# Fitting a helical minibinder to a MarR-type protein

A surface that mixes hydrocarbon with charge poses a double problem. A binder has to cover the nonpolar side chains closely, yet any polar group it shields from water needs a new partner. The mostly helical site considered here, on an HTH MarR-type domain-containing protein from unclassified Eubacteriales, had this mixed character.

Target sequence: MIKESSTLNELLVKNFKDILRTEEKVLNNKEETKELSMNEIHTLEIIGIDGQQIMSDISRKLRITISTLSITISRLLKKGYIQKVKSDTDRRAIKICLTEKGIIAFKLHEQFHKEMIDAVMKELSIGEFEVIIGFLDRINKFFSNKYKLS

Starting binder, 66 residues: MSKELAVNALFFVKKSKSHLEEMEKEEKNPERKELIRAAISVLEALIKILERKIEEIEKEEEEENQ

Structure prediction before any mutation:
């Protein structure tokens, strides 16, 4: 029976849902990011401030289909967060980069994330991190053994 | 755990790890460096868990399409 694995999975699910919901609420409170979904902000982060990315690379990094990504890209284009540029090496390849509006949204989200990490680092000791590492290593070993056989 | 949740969580954890790596490079206090490295190790372990979950979901999706 997998009750211990199911219980741990449920705790991970609950905690990440709460964290991501909180992050979304922060996005919704800022004028520069309030119209963005989590998928949209993650797309901006994959593209990056200095990057130009083609659709297939973005899709692979986000782990979604190109058809799903196309919807997100269309919305971001319409909202003015990204722009298309032509590839120098393949005229049929369209590269995506951030606009100034996209860079501002990216930086605001990065700053929020950095502030959260800084706060966590002030609250935890090395001993507490070691306990967490040990726990996660046990989970990793359990799942590695079980899911490789399935 | 849904694929969407796992992917979003993975993105969050990888971004957190990247920030901690920047903090480690700038940190001059050896004790604080060690603390940052421990936090990075926690996130590396979480990344492994999340990546495995995503791979299992993607494998199941691939098998259904065949």
């Amino acid at each position: 029976m997998i009750k211990e694995s199911s219980t741990l999975n449920e705790l991970l699910v609950k905690n990440f849902k709460d964290i991501l919901r909180t992050e979304e609420k922060v996005l919704n409170n800022k004028e520069e990011t309030k119209e963005l979904s989590m998928n949209e902000i993650h797309t901006l982060e994959i593209i990056g401030i200095d990057g130009q990315q083609i659709m297939s690379d973005i899709s692979r990094k986000l782990r979604i289909t190109i058809s799903t990504l196309s919807i997100t890209i269309s919305r971001l284009l319409k909202k003015g967060y990204i722009q298309k540029v032509k590839s120098d090496t393949d005229r049929r390849a369209i590269k995506i980069c951030l606009t100034e509006k996209g860079i501002i949204a990216f930086k605001l989200h990065e700053q929020f994330h950095k502030e959260m990490i800084d706060a966590v680092m002030k609250e935890l000791s090395i001993g507490e991190f070691e306990v967490i590492i040990g726990f996660l290593d046990r989970i990793n070993k359990f799942f590695s053994n079980k899911y490789k056989l399935s | 755990m849904s694929k969407e949740l796992a992917v979003n969580a993975l993105f969050f954890v990888k971004k957190s790890k990247s920030h901690l790596e920047e903090m480690e490079k700038e940190e001059k206090n050896p004790e604080r460096k060690e603390l940052i490295r421990a936090a990075i190790s926690v996130l590396e372990a979480l990344i492994k868990i999340l990546e495995r979950k995503i791979e299992e979901i993607e494998k199941e999706e691939e098998e259904e399409n065949q």

All structures were computer models, and every effect on binding was predicted from them rather than measured.

The binder laid two helices against the target. Each step made several replacements in the reference, the best design up to that point, and was compared with it. Replacements always refer to the binder, and target residues are labelled as such.

## Step 1: F11W/R32Q/L50S/E58D

In the binder's first helix, F11 rested against target H42, E45 and I46. In the second, R32 grazed target M121, L50 lay on target F16, and E58 formed a salt bridge with target R63. The modelled interface deteriorated severely, and no reliable binding arrangement emerged. Lost nonpolar contact at 50 or crowding at 11 could have contributed.

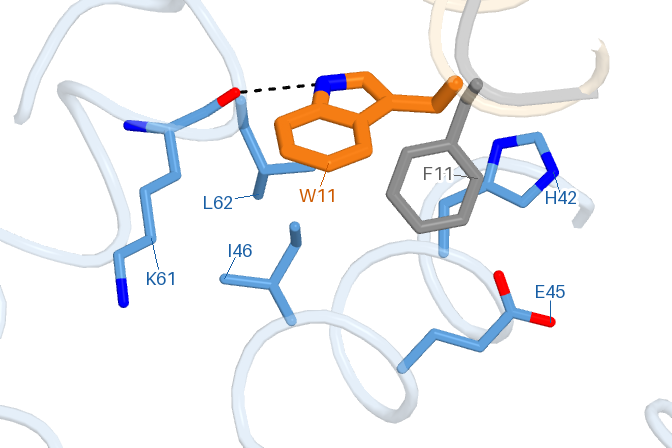
F11W beside target H42, E45, I46, K61 and L62, with the old side chain gray, the new one orange and target residues blue. The close-ups each come from a single predicted structure, whose polar contacts are dashed; the text counts only contacts that most of the models share.

## Step 2: N8Q/K15E/L35K/E56K

Binder N8 touched target L20 and hydrogen-bonded to H42, while K15 paired with target E45 and hydrogen-bonded to H109. L35 lay among target M121, S125, I126 and F129, and E56 skimmed target Y147. Predicted binding was essentially unchanged, and the starting design remained the reference.

Q8 shifted its hydrogen bond to target N39, and E15 sat near the like charges of target E23 and E45. K35 kept the leucine's contacts and added hydrogen bonds to the target backbone at M121 and L124. Gains and losses may have cancelled.

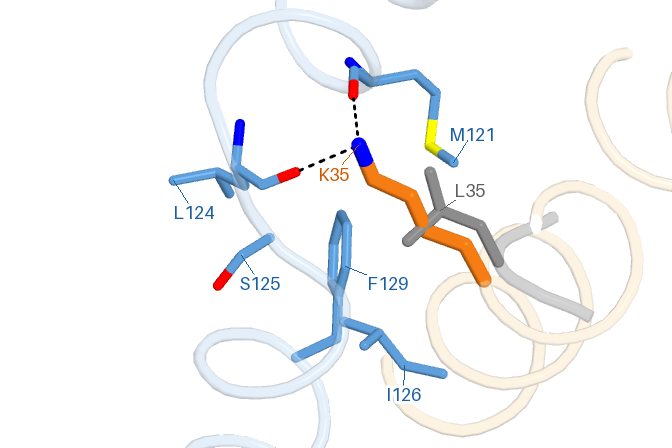
L35K beside target M121, L124, S125, I126 and F129.

## Step 3: K3Q/V13Y/H19Y/I54D

Binder V13 touched target F16, and H19 lay along target K114 and I117. I54 leaned on target R63, which K3 only brushed. These replacements were predicted to weaken binding and left the binder's placement uncertain. The tyrosines may have needed more room than was available, but no single cause could be identified.

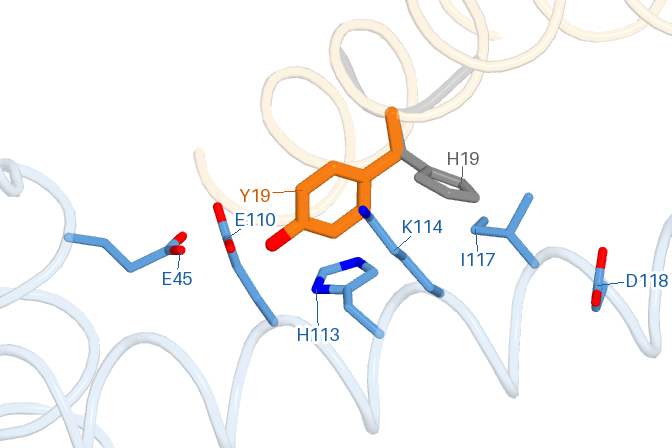
H19Y near target E45, E110, H113, K114, I117 and D118.

## Step 4: N8E/L46M/K48R/E56W

Binder N8 hydrogen-bonded to target H42, L46 contacted target F16 and L136, K48 lay against target N140, and E56 was at the fringe near target Y147. The modelled interface deteriorated, with no dependable structure to inspect. Adding charge at 8 or reshaping the nonpolar contact at 46 might have been costly.

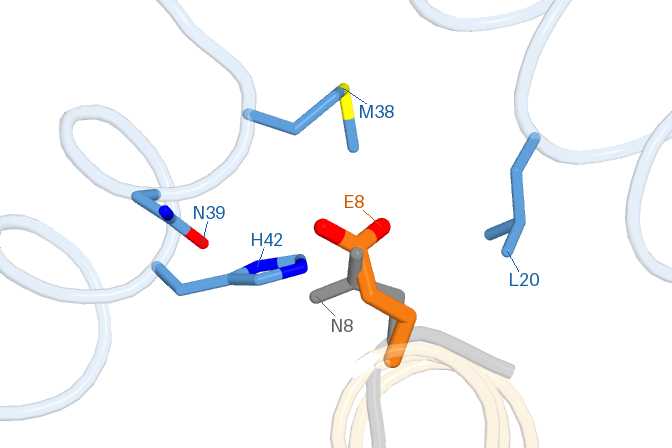
N8E near target L20, M38, N39 and H42.

## Step 5: M1F/K59A

The binder's terminal M1 covered target L12 and V13, whereas K59 had no persistent partner. The prediction hardly moved, so neither replacement was kept. F1 retained only the contact with target V13, and A59 stayed clear of the target. An aromatic ring thus seemed tolerable at the terminus, without offering an advantage.

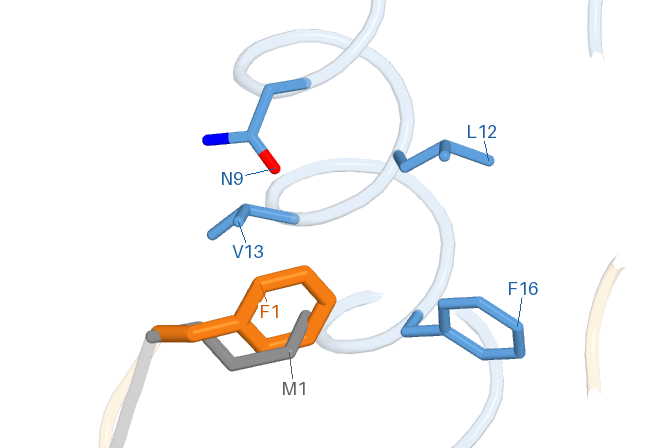
M1F near target N9, L12, V13 and F16.

## Step 6: K15L/L35K/I49L/R52F

Binder K15 formed its salt bridge with target E45, and L35 sat by target M121 and F129. I49 contacted target L136, I139 and N140, while R52 lay on target F143 and hydrogen-bonded to S144. The modelled interface improved, and all four replacements passed into the new reference.

L15 gave up the polar bonds but still lay against target E45 and H113. L49 reached target I139 and F143, and F52 covered target N140, F143 and S144. K35 again bonded to the target backbone at M121 and L124.

Lysine suits such a spot because its hydrocarbon stem can pack while its amino group reaches carbonyl oxygens at the end of a helix. Closer nonpolar packing around target F143 may also have helped, though the credit belonged to the set as a whole.

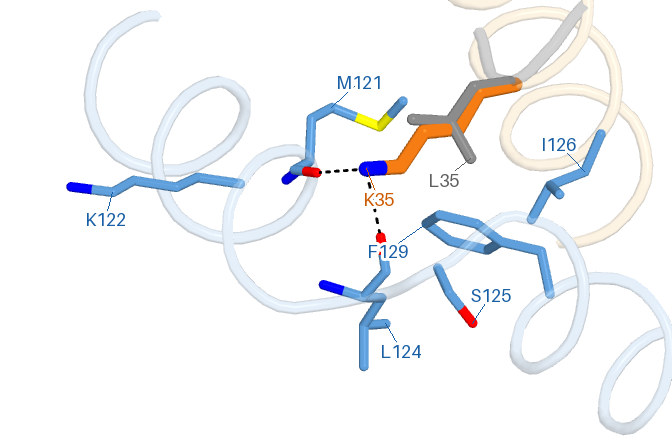
L35K beside target M121, K122, L124, S125, I126 and F129.

## Step 7: E22L/V42I/L49I/E51P

Binder V42 nestled among target F129, I132 and I133, and L49 met target I139 and F143. E22 and E51 made glancing contact with target K114 and R63, respectively. Predicted binding weakened sharply, and the complex could not be modelled with confidence. Proline lacks the backbone NH that a helix needs, so P51 was a plausible cause that could have masked the subtler replacements.

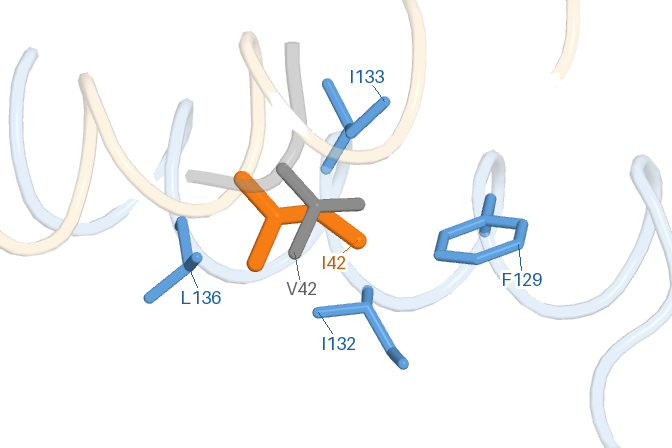
V42I beside target F129, I132, I133 and L136.

## Step 8: A9S/F12H

Binder A9 faced target F16, and F12 occupied a pocket lined by target I19, L20, H113 and M116. This pair was predicted to weaken binding. S9 and H12 kept the same neighbors, so lost contacts did not explain the result. Both are more polar than the residues they replaced, and probably paid more to shed water in these largely nonpolar surroundings.

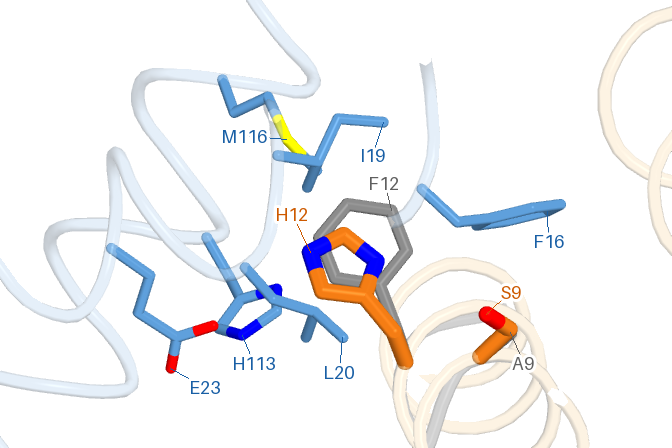
F12H and A9S among target F16, I19, L20, E23, H113 and M116.

## Step 9: S16F/L49D

The binder's small S16 touched target I117, while L49 lay on target I139 and F143. The modelled interface deteriorated greatly, leaving no trustworthy arrangement. Aspartate at 49 would bring a charge onto a nonpolar patch, and phenylalanine at 16 might not fit the space left by serine.

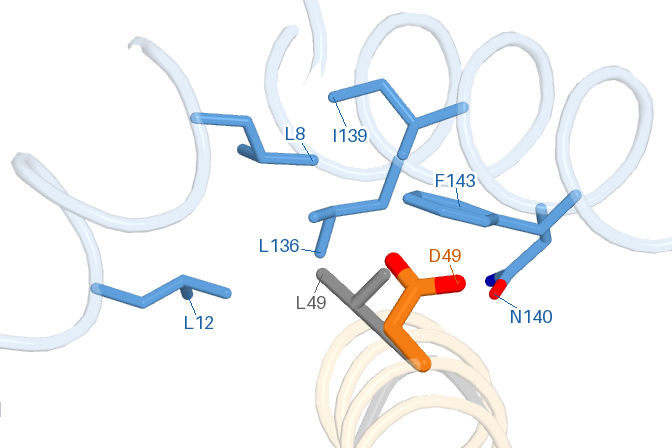
L49D near target L8, L12, L136, I139, N140 and F143, with the variant laid onto the earlier design's pose.

## Step 10: S16D/A45G

Binder S16 still touched target I117, but its original hydrogen bond to target H113 had disappeared in step 6. A45 contacted target L136 and made a backbone hydrogen bond with N140. A large improvement in the modelled interface followed, and both replacements entered the reference.

D16 hydrogen-bonded to target H113 while staying against I117. A short carboxylate is a good acceptor for a histidine NH. G45 kept the backbone bond to target N140 and lost the contact with L136. Glycine usually destabilizes a helix, but removing a methyl group may have let the helices approach more closely. The two contributions were not separated.

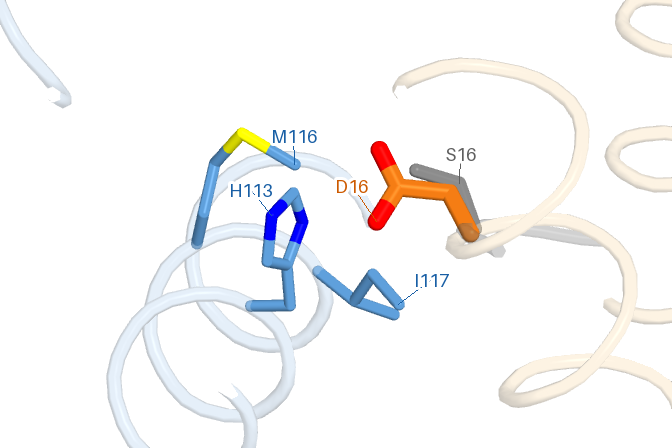
S16D beside target H113, M116 and I117.

## Step 11: F12H/H19Y/E27T/G45K

Binder F12 filled its pocket, now also touching target E23, and H19 hydrogen-bonded to target E110. G45 bonded through its backbone to target N140, while E27, in a loop, had no lasting contact. The modelled interface deteriorated.

H12 gained a hydrogen bond to target E23 and K45 a salt bridge with target D137, whereas Y19 lost the bond to target E110. The new polar pairs may not have repaid the cost of a less hydrophobic ring at 12 or extra bulk at 45.

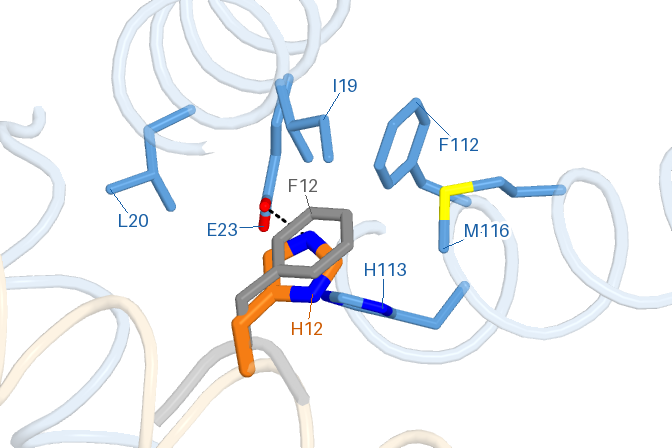
F12H among target I19, L20, E23, F112, H113 and M116.

## Step 12: M1Q/K35L

Binder M1 lay on target L12 and V13, with a backbone hydrogen bond to N9. K35 held the target backbone at M121 and L124. Binding was predicted to weaken substantially.

Q1 made no stable contact. L35 touched target I126, F129 and E130, but had left M121 and could not supply the lysine's hydrogen bonds. Binder L5 and V7 also lost contacts, suggesting that the binder had shifted after losing its hold at two distant points.

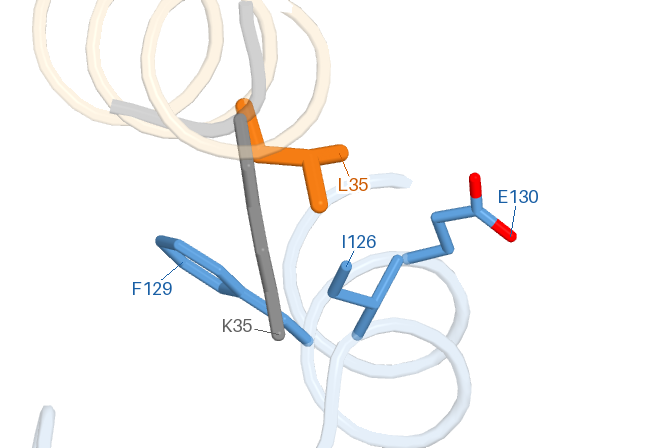
K35L near target I126, F129 and E130, with the old binder laid onto the new pose.

## Step 13: L15K/E55D

Binder L15 rested against target E45 and H113, and E55 had no regular partner. The replacements were predicted to weaken binding, even though K15 formed salt bridges with target E45 and E110, and D55 formed one with target R63. The contacts alone did not account for this. Charged groups must give up water to pair, and that cost may have exceeded the return.

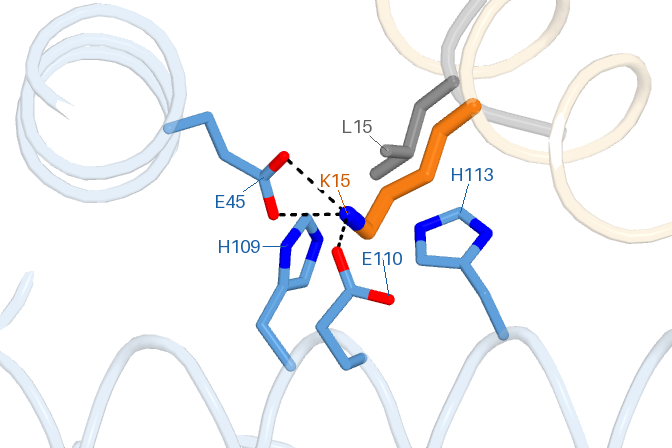
L15K near target E45, H109, E110 and H113.

## Step 14: F12Q/L15F/S41W/F52Y

Binder F12 and L15 both adjoined target H113, S41 touched target I133, and F52 spanned target F143, S144 and Y147. The modelled interface deteriorated drastically, and no convincing complex was obtained. Glutamine removed the aromatic ring from the pocket while the other replacements added bulk, so both poor filling and crowding were possible.

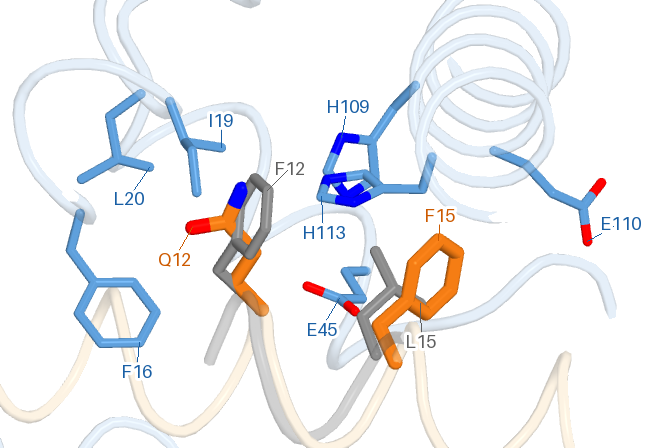
F12Q and L15F among target F16, I19, L20, E45, H109, E110 and H113.

## Step 15: A9L/F52H

Binder A9 sat against target F16, and F52 lay beside the rings of target F143 and Y147. Predicted binding became much weaker. L9 still touched target F16, but H52 left target F143 and S144, contacting Y147 and L149 instead. Binder M1 and L5 lost contacts too. The larger residue at 9 may have wedged the first helix outward, and histidine may have matched the aromatic patch less well.

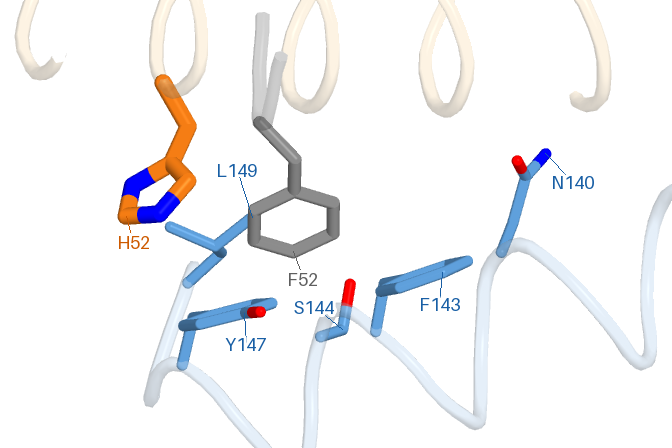
F52H near target N140, F143, S144, Y147 and L149.

## Step 16: V42L/K48N/L49E/L50I

Binder V42 contacted target F129, I132 and I133, K48 touched target N140, and L50 met target F16. L49 now lay in a nonpolar cluster of target L8, L12, I139 and F143. A steep deterioration of the modelled interface resulted.

L42 gained contact with target L136, but N48 disengaged and I50 scarcely reached target F16. E49 abandoned the cluster and merely grazed target N140. As in step 9, a carboxylate at 49 was a likely liability.

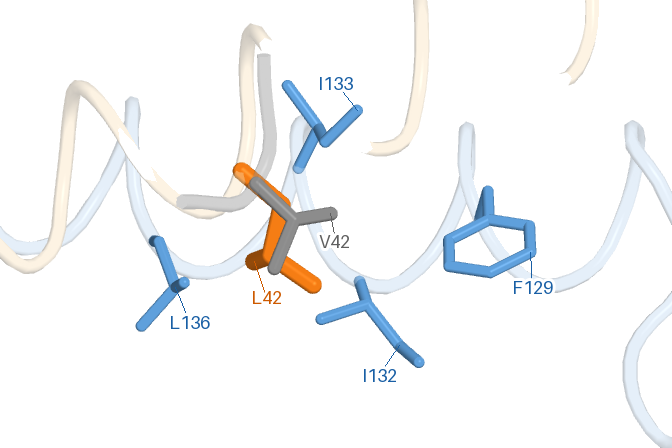
V42L beside target F129, I132, I133 and L136.

## Step 17: E4D/K35Y

Binder E4 brushed target N39, while K35 combined packing with hydrogen bonds to the target backbone. This pair was predicted to weaken binding greatly.

D4 lost its marginal contact. Y35 preserved the bonds to target M121 and L124, but binder E34 lost contact with target I126, and binder V42 with target F129. The rigid ring may have displaced the second helix, which would mean that the hydrogen bonds helped only when the side chain also fitted.

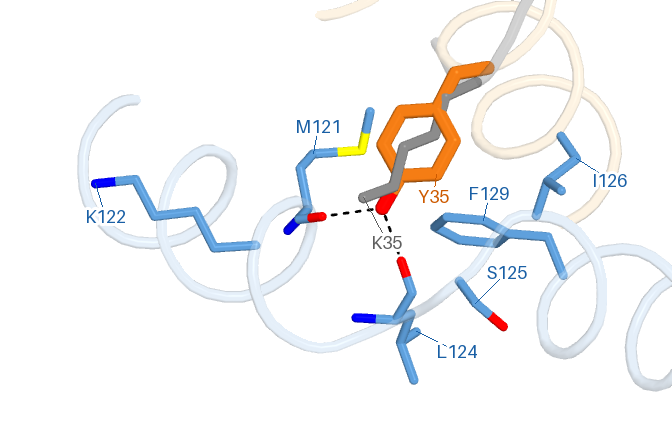
K35Y beside target M121, K122, L124, S125, I126 and F129.

## Step 18: L15K/D16S/K35L/L49I

Four positions returned to their starting residues. Binder L15 and D16 had engaged target H113, K35 the target backbone at M121 and L124, and L49 the cluster around target I139. The modelled interface deteriorated markedly.

K15 recovered its salt bridge with target E45, but S16 and L35 lacked their predecessors' hydrogen bonds, and I49 touched only target I139. Binder F12 also lost target L20 and E23. Evidently, F52 and G45 alone could not sustain the predicted gains.

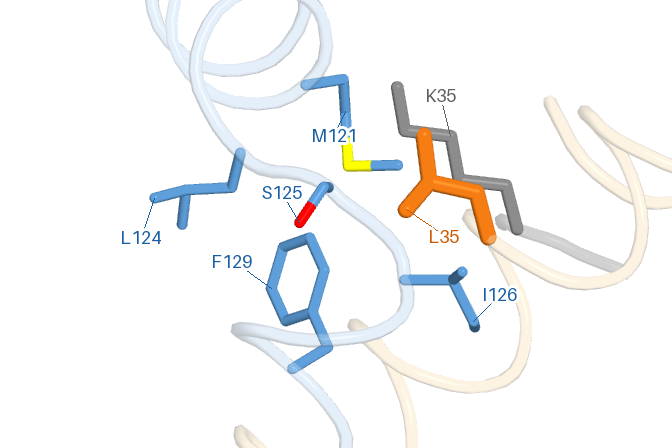
K35L beside target M121, L124, S125, I126 and F129.

## The resulting design

The best design was the reference established in step 10, carrying K15L/S16D/L35K/A45G/I49L/R52F. Its interface was modelled with confidence, and it was predicted to bind far more strongly than the starting design.

Final sequence: MSKELAVNALFFVKLDKSHLEEMEKEEKNPERKEKIRAAISVLEGLIKLLEFKIEEIEKEEEEENQ

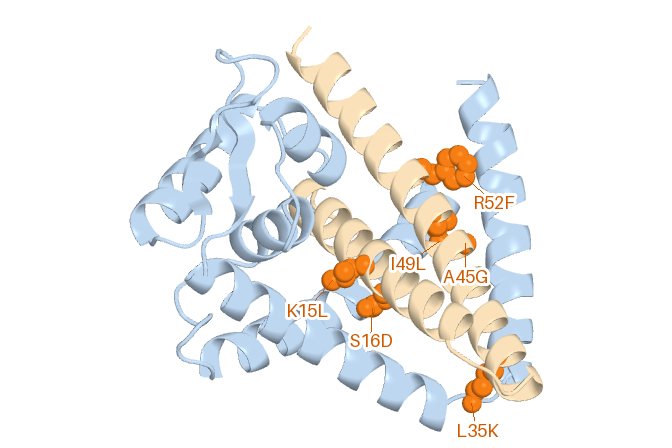
The final complex, with the target pale blue, the binder pale orange and side chains that differ from the start shown as orange spheres.

## What the target wants from a binder

Because replacements came in groups, each preference remained an inference. Along the first helix, the predictions favored a small nonpolar residue at 9 against target F16, and phenylalanine at 12 in the pocket of target I19, L20, H113 and M116. They favored leucine over lysine at 15, and aspartate at 16 to hydrogen-bond with target H113. A hydrophobic residue at position 1 covered target V13.

Along the second helix, they favored lysine at 35, packing on the target while bonding to its backbone at M121 and L124. Valine at 42 and glycine at 45 gave a compact face toward target F129, I133 and N140. Leucine at 49 filled the cluster of target L8, L12, I139 and F143, and phenylalanine at 52 met target F143 and Y147.

The predictions disfavored designs with acidic residues at 49, polar residues at 12, extra bulk at 9 or 45, tyrosine at 35, or proline within the second helix. Added salt bridges were no guarantee of improvement. The favored pattern was close nonpolar packing, supported by hydrogen bonds from side chains that fitted their surroundings.